# An antibody Fv against a bacterial single-stranded DNA-binding protein

A protein surface that mixes acidic, basic and aromatic side chains poses a problem of compensation: a binder must repay, through packing and polar pairing, the cost of displacing water from each group it covers. Here that surface is formed by strands and loops of the single-stranded DNA-binding protein from Pseudomonadota, and the binder is an antibody Fv.

Target sequence: MSNEFRGTGNLGDNPTLKTVLVKGEDRKVAEIRVFFDEYKPDGQGGFEQSGGFWMNASVWDKRGEDVAQHLRKGARVHIAGRLAEQEWTDKESGEVRKTMQLNADDVYLSLSRLEEVKFRPKAQEVGA

Starting Fv: VH: QVQLQQSGPRLVRPSQTLSLTCAISGDSITDSDYWWSWIRQSPSRGLEWLGRTNPQQTGGNKYAVSVESRITVNPDTSRNQFTLQLNSVTPEDTALYYCAREDNRPPFSSVLYYWGQGTLVTVSS VL: QSALTQPASVSGSPGQSITISCTGTSSNIGGGDFVHWYQQHPDKAPKVLLYEDSRRPSGVSSRFSGSKSGNTASLTISGLQAEDQADYHCQSYDPDLGSVFGGGTKLTVL

Computed backbone of the complex, before any changes:
């Protein structure tokens, strides 16, 4: 059982994609740095930022490859995933560190800034 | 113990390419926990982060907007070093140049723990 | 024209406390990005003094402390000593500009 997270925010940088070895097999993981914002009405018919925080999200395997291929700095996304605190020792400072890690189950792109969407063709459905 | 040792010319003519090298000992340039960065310092601009690289990551290189059209940061994994190339230099590029190791571990704070010794580069007009 | 604003100079007498400010915008410090502080003595590379707003590396005196509120981070040096005379730089991250520094503050110990 894990702690669920859902949040909306903007990518601060282009995604990075790396290959890591997990239990003897190579796996892809994309890392995205997301500012999860909070807005409030400004009294002028618009909005102003009232808060927020940065968090890195890890997106594994095919979903990670898709994130790295299609998303760029500035993309607005909704992330559904699981939060876990990781503990590690910082060898430079000697301090035991605790950091929040967001493992994304899904990353959804906001439509508001899209100009065009193109879908991949389905695999040929054979009448054979 | 991590050490960053810089080398390269101290005088470069206007319109030429400034090229500096940073050799890493006590760590590997392929360590995905870090970025390998260049920073410069001048009396008029203070410290100015220029860019970073990591040969083990795709899409993660980043350059400062002020120089992004002229800069390249190149890793050399066989020699465990990385280079700065800054094209078309002018006297405004005269500065003390540093390499540094930038933190790339959660929470991705980008703190610069280890710095090279610095190389003063003069672009004479 | 640094992306972060620091006072050009500050001064204090031994034993006093001083504070150096670092002001950014809602797109960097005000957005919750960390602030790091570096101490730089003449002819030396900068050295990490504080990181992630207020964390001290091993070997850095507890006389150095950091805080952040809104768009502004502060470095406080208590019990000022002669060896504290140096330049102090703040750093943060801006999604549009990348890593950014303040213009630096020269601290003079009188």

All structures and effects on binding are computed by structure prediction, and none is measured. Each variant is built on and compared with the template, meaning the best design up to that point. Antibody residues are labelled heavy or light, and numbering is sequential along each chain rather than following an antibody scheme.

## The second and third CDRs of each chain

The first variant combines heavy G59D in CDR-H2 with heavy Y113R in CDR-H3. The starting Fv has no reliable placement on the target, so neither original residue has assignable contacts. For binding, the pair is predicted to be harmful. The variant is not reliably placed either, leaving no structural account of what the two new charges do.

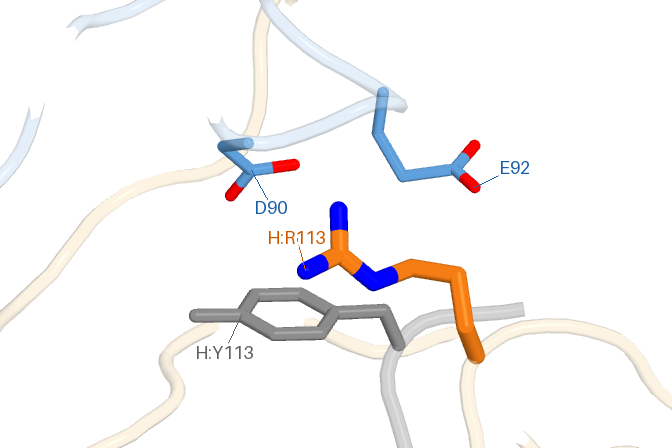
Heavy Y113R near target D90 and E92, with the old side chain in gray, the new one in orange and target residues in blue. The close-ups each come from a single predicted structure, whose polar contacts are dashed; the discussion ignores those that don't recur across predictions.

Heavy G59P is next paired with light Y93V in CDR-L3, again with no known contacts beforehand. The predicted consequence is weakened binding. Placement remains uncertain. Proline restricts a flexible backbone and valine removes an aromatic ring, and either could be responsible.

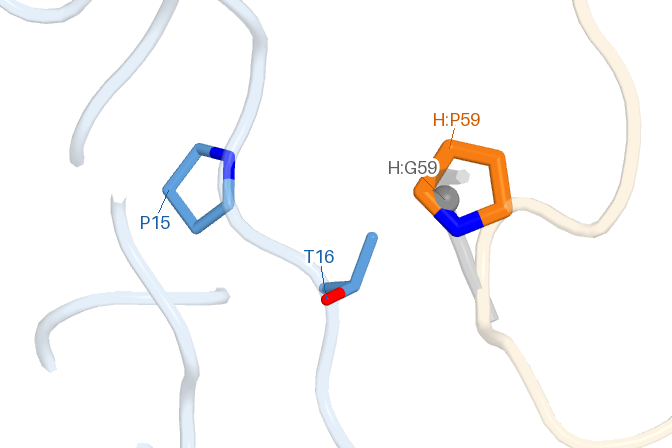
Heavy G59P near target P15 and T16.

Light P57G replaces a CDR-L2 proline whose contacts are likewise undefined. When it is modeled, the complex is stabilized, and this variant becomes the template. The Fv now takes up a credible position, although light G57 makes no persistent contact with the target. The benefit is presumably indirect, perhaps because a freer backbone lets neighboring residues settle.

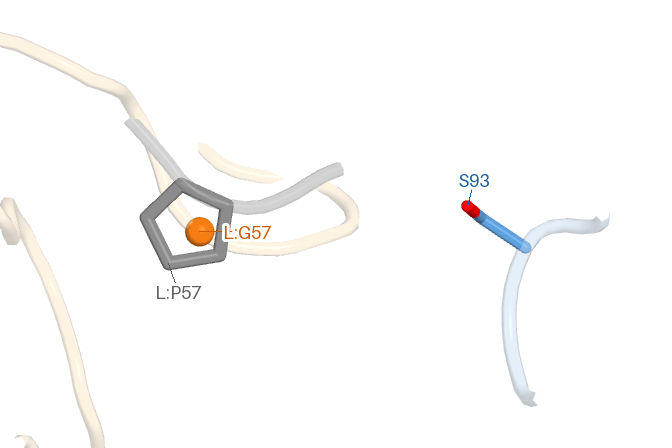
Light P57G near target S93.

## CDR-H2 and the CDR3 loops

Heavy Q56K adds a positive charge where glutamine grazes target L17 and K18. Against the template, predicted binding is weaker, and the Fv loses its defined position. Repulsion from target K18 is conceivable in this template, but no contacts are available to support the idea.

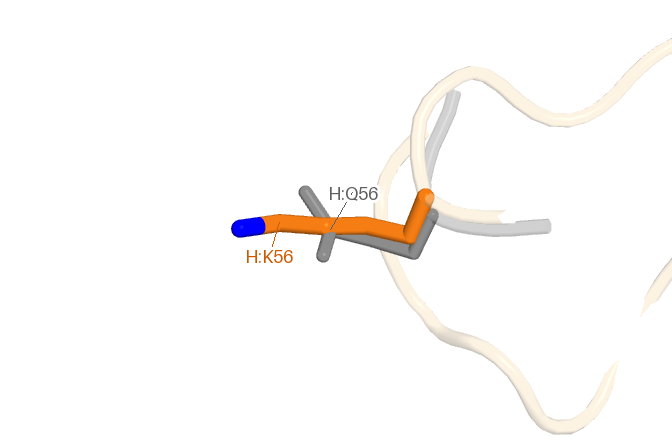
Heavy Q56K, with no target residue close enough to be drawn.

Heavy G60R and light Y93W both enlarge a residue. The glycine lightly brushes target P15 and T16, while the tyrosine hydrogen-bonds to target D13 and rests against target D13 and R33. The variant's predicted grip is far looser than before, and no dependable binding mode remains. Crowding at either position, or loss of the tyrosine hydroxyl, could account for this.

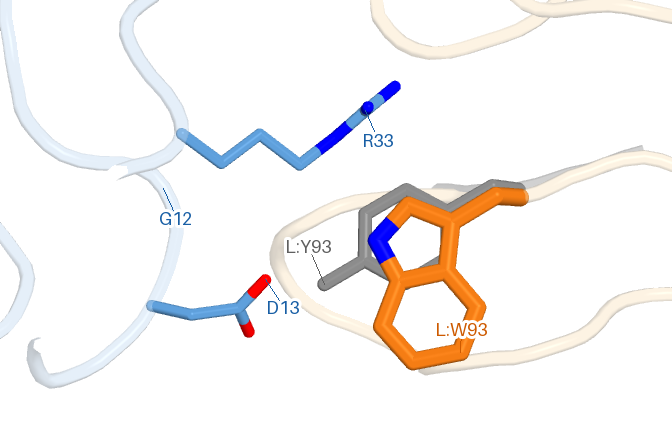
Light Y93W near target G12, D13 and R33, with the variant superimposed on the template's pose.

Heavy P106I and light P95L exchange two prolines for branched aliphatic residues. Heavy P106 lies against target W88 and T99, with a backbone hydrogen bond to that tryptophan. Light P95 lies against target G12 and W54, with a backbone hydrogen bond to target K73. The pair is expected to leave the Fv binding more tightly, and both mutations are carried forward.

Heavy I106 still touches target W88, and light L95 keeps the contacts with target W54 and K73. Heavy P107 and F108 gain packing against target N56 and R33, respectively, and heavy Y34 gains a hydrogen bond to target E92, while light D33 lets go of target W54. The new side chains plausibly suit the tryptophan faces while allowing the loops to adjust, though their separate contributions are unknown.

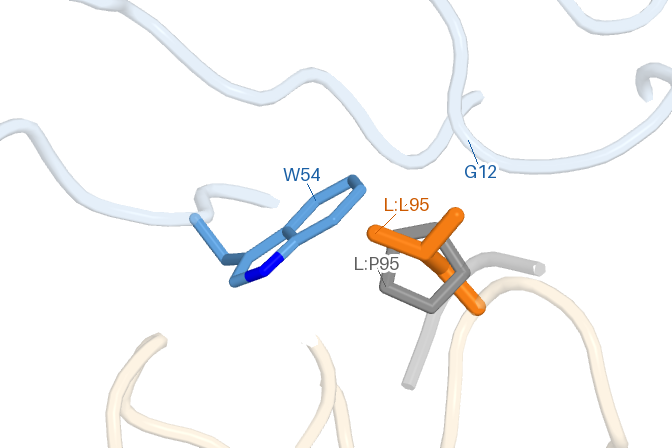
Light P95L near target G12 and W54.

Heavy Q56K returns, now with heavy Y113F. The glutamine skims target L17, K18 and T19, and the tyrosine rests on target E92. The combination is predicted to be essentially inconsequential for binding, and the template is retained. Heavy K56 forms a backbone-to-backbone hydrogen bond with target T19, and heavy F113 stays against target E92. Elsewhere, heavy Y34 loses its bond to target E92 and heavy S32 leaves target K18, so gains and losses may cancel.

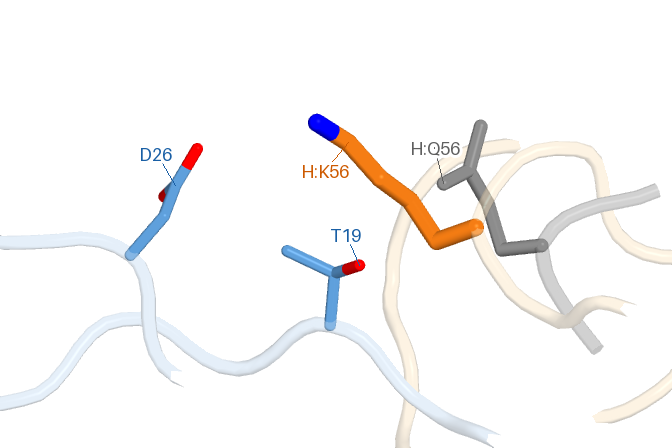
Heavy Q56K near target T19 and D26.

Heavy Q56S shortens the same peripheral glutamine, while heavy F108R replaces a ring seated against target R33, W54 and M55. The computed consequence is greatly weakened binding, with no trustworthy placement. An arginine next to target R33 is a likely liability, although the serine cannot be excluded as a cause.

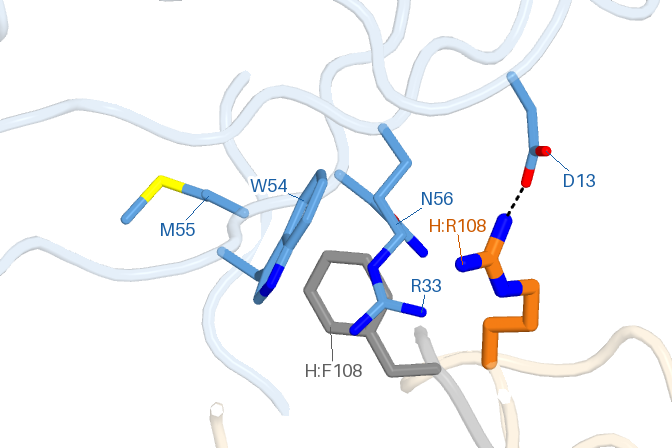
Heavy F108R among target D13, R33, W54, M55 and N56.

## Around the target's D90–E92 segment

Heavy N104P is combined with heavy Y113F. The asparagine makes only glancing contact with target K18, and the tyrosine lies against target E92. In the model the complex is stabilized, and both mutations enter the template.

Heavy P104 has no lasting target contact, and heavy F113 preserves the ring's packing. Heavy D33 gains a salt bridge to target K91, but heavy D103 approaches the like charges of target D90 and E92. Heavy S32, Y34 and I106 also lose contacts. These mixed changes do not clearly explain the gain; proline may favor a useful CDR-H3 shape, but it is not tested alone.

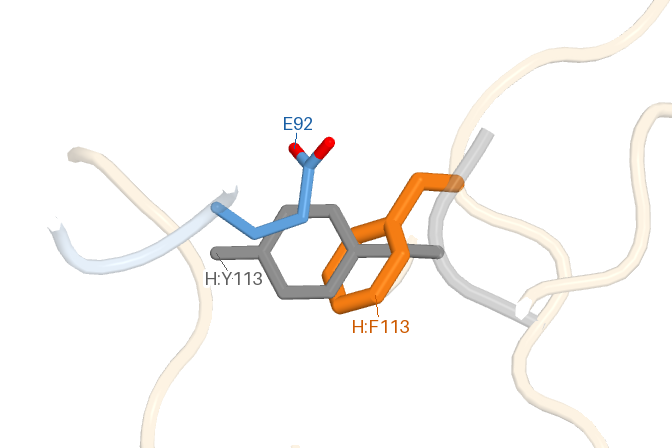
Heavy Y113F near target E92.

Heavy W35Y and heavy D103E are both conservative mutations. The CDR-H1 tryptophan has no consistent target partner, and the aspartate sits near target D90 and E92. Relative to the template, predicted binding is stronger, so both are kept.

Heavy Y35 just reaches target T16, and heavy E103 is clear of the two target carboxylates. Heavy Y34 hydrogen-bonds to target K91, and light Y51 settles against target D90 and E92, although heavy D33, R101 and R105 lose salt bridges to this segment. Relief of repulsion is a reasonable explanation, but the smaller ring may also contribute.

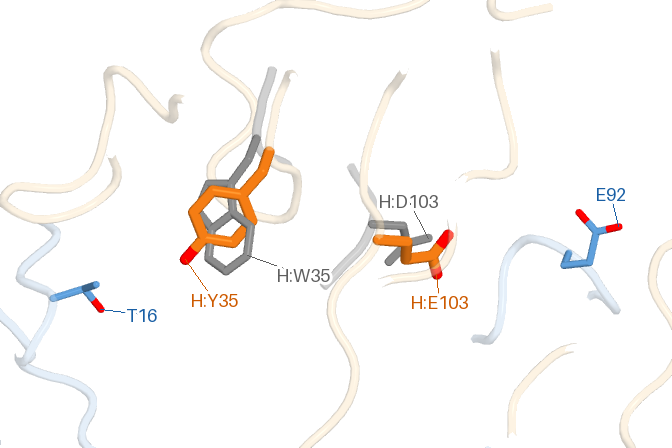
Heavy D103E and heavy W35Y with target T16 and E92.

## CDR-H3 and the target's R33–W54 patch

Heavy P107Q and light Y51Q replace two rings with glutamine. The proline contacts target W54 and makes a backbone hydrogen bond to target R33. The framework tyrosine hydrogen-bonds to target D90 and lies across target D90 and E92. The modeled grip is much looser than before, and the Fv can no longer be placed with confidence. Flexible amides probably substitute poorly for ring packing at one or both sites.

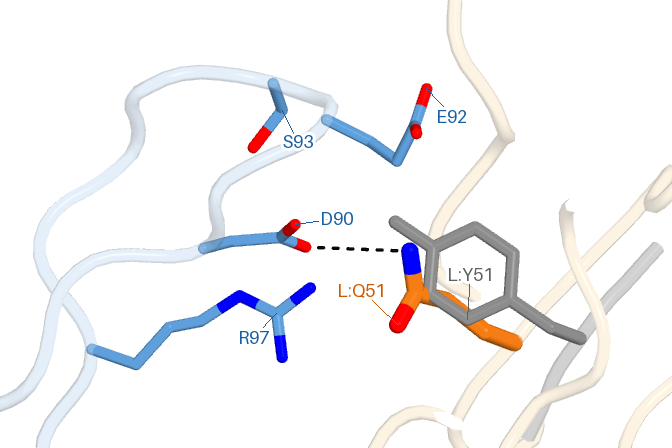
Light Y51Q near target D90, E92, S93 and R97.

Heavy F108S and heavy S110G both shrink CDR-H3 residues. The phenylalanine nestles against target G12, R33 and W54, whereas the serine has no regular contact. The pair is expected to leave the Fv binding far less tightly. The pose shifts: heavy S108 meets target W88, and heavy P107 loses target R33 and W54. New salt bridges to target D13 and K18 apparently do not compensate. Together with heavy F108R, this suggests that the phenyl ring is an anchor, although neither variant isolates it.

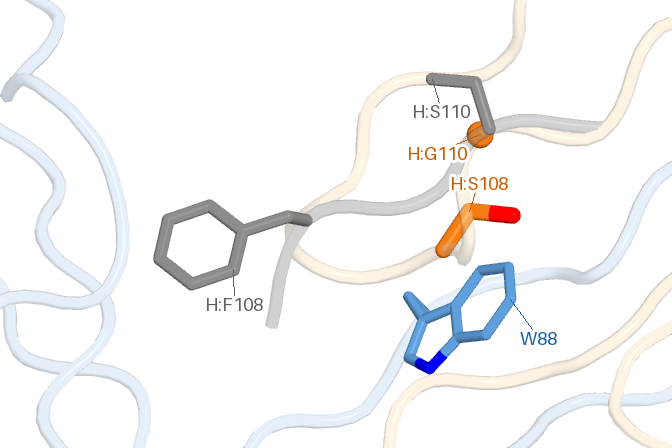
Heavy F108S and heavy S110G near target W88, with the template superimposed on the variant's pose.

## Contacts along the target's strands

Heavy T58P alters a CDR-H2 residue whose backbone hydrogen-bonds to the backbone of target L17. The mutation is predicted to be very harmful to binding, and no well-defined complex remains. Proline lacks an amide hydrogen and constrains the chain, so it probably prevents this pairing.

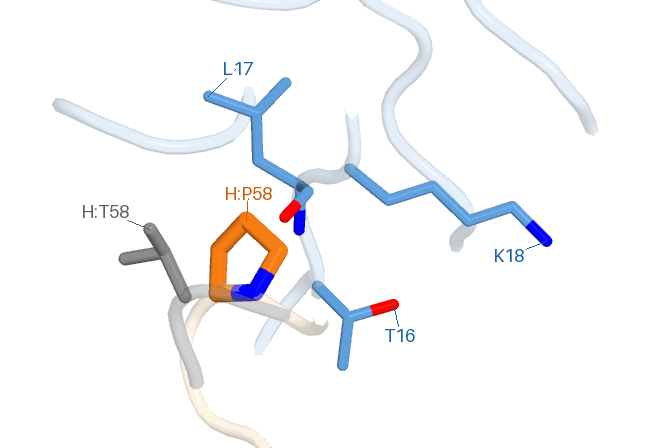
Heavy T58P near target T16, L17 and K18, with the variant superimposed on the template's pose.

Heavy P107M changes only the proline that engages target R33 and W54. The predicted result is sharply weakened binding. Methionine merely brushes target W54 and N56, and the backbone hydrogen bond is gone. Neighboring heavy I106 and F108 lose target N56 and G12, respectively, while new salt bridges form to target K91. In keeping with the glutamine variant, proline seems to supply a compact shape that longer, flexible side chains cannot.

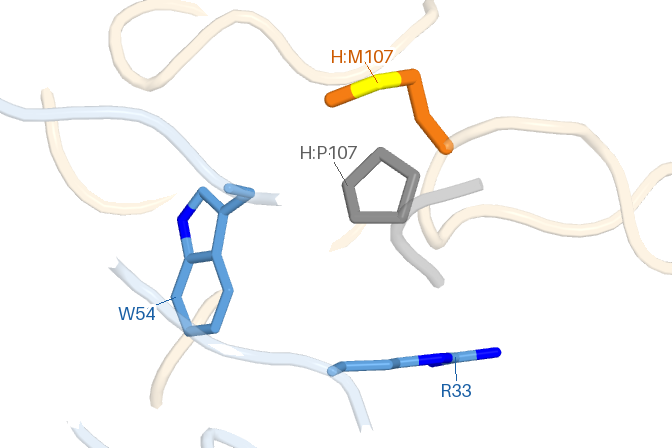
Heavy P107M near target R33 and W54.

Light R55Q neutralizes a CDR-L2 arginine that forms a salt bridge with target E95 and lies against target R97 despite their like charges. The modeled complex is strongly destabilized. Glutamine holds no stable contact, and light S58 loses its packing against target E92, although heavy R105 gains contacts with target W88 and D90. The arginine's ion pair and packing apparently outweigh any repulsion.

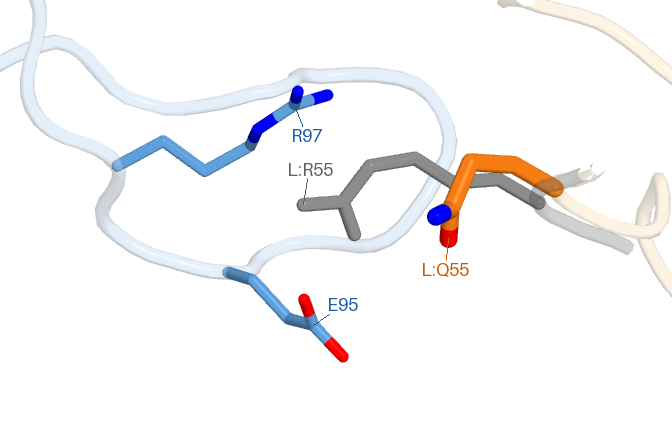
Light R55Q near target E95 and R97.

## The interface as a whole

The best design carries heavy W35Y, D103E, N104P, P106I and Y113F, with light P57G and P95L. Its predicted binding is far better than that of the starting Fv, and its interface is modeled with moderate confidence.

Final Fv: VH: QVQLQQSGPRLVRPSQTLSLTCAISGDSITDSDYYWSWIRQSPSRGLEWLGRTNPQQTGGNKYAVSVESRITVNPDTSRNQFTLQLNSVTPEDTALYYCAREEPRIPFSSVLFYWGQGTLVTVSS VL: QSALTQPASVSGSPGQSITISCTGTSSNIGGGDFVHWYQQHPDKAPKVLLYEDSRRGSGVSSRFSGSKSGNTASLTISGLQAEDQADYHCQSYDLDLGSVFGGGTKLTVL

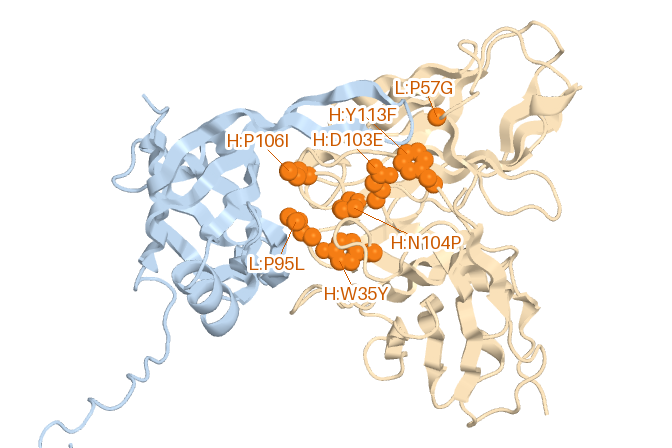
The final complex, with the target in pale blue, the Fv in pale orange and side chains that differ from the start as orange spheres.

The predictions favor nonpolar cover for the patch around target R33 and W54: proline at heavy 107, phenylalanine at heavy 108, and aliphatic residues at heavy 106 and light 95. Heavy 58 should keep a backbone able to pair with target L17. Along target D90–R97, they favor rings at light 51 and heavy 113, arginine at light 55 opposite target E95, and glycine nearby at light 57.

They disfavor proline at heavy 58, long flexible side chains at heavy 107 and loss of the charge at light 55. Paired mutations argue more tentatively against polar replacements for heavy F108 or light Y51, added bulk at heavy 60 or light 93, and a heavy 103 carboxylate held close to target D90 and E92. Extra salt bridges elsewhere are not predicted to make up for losing the central packing.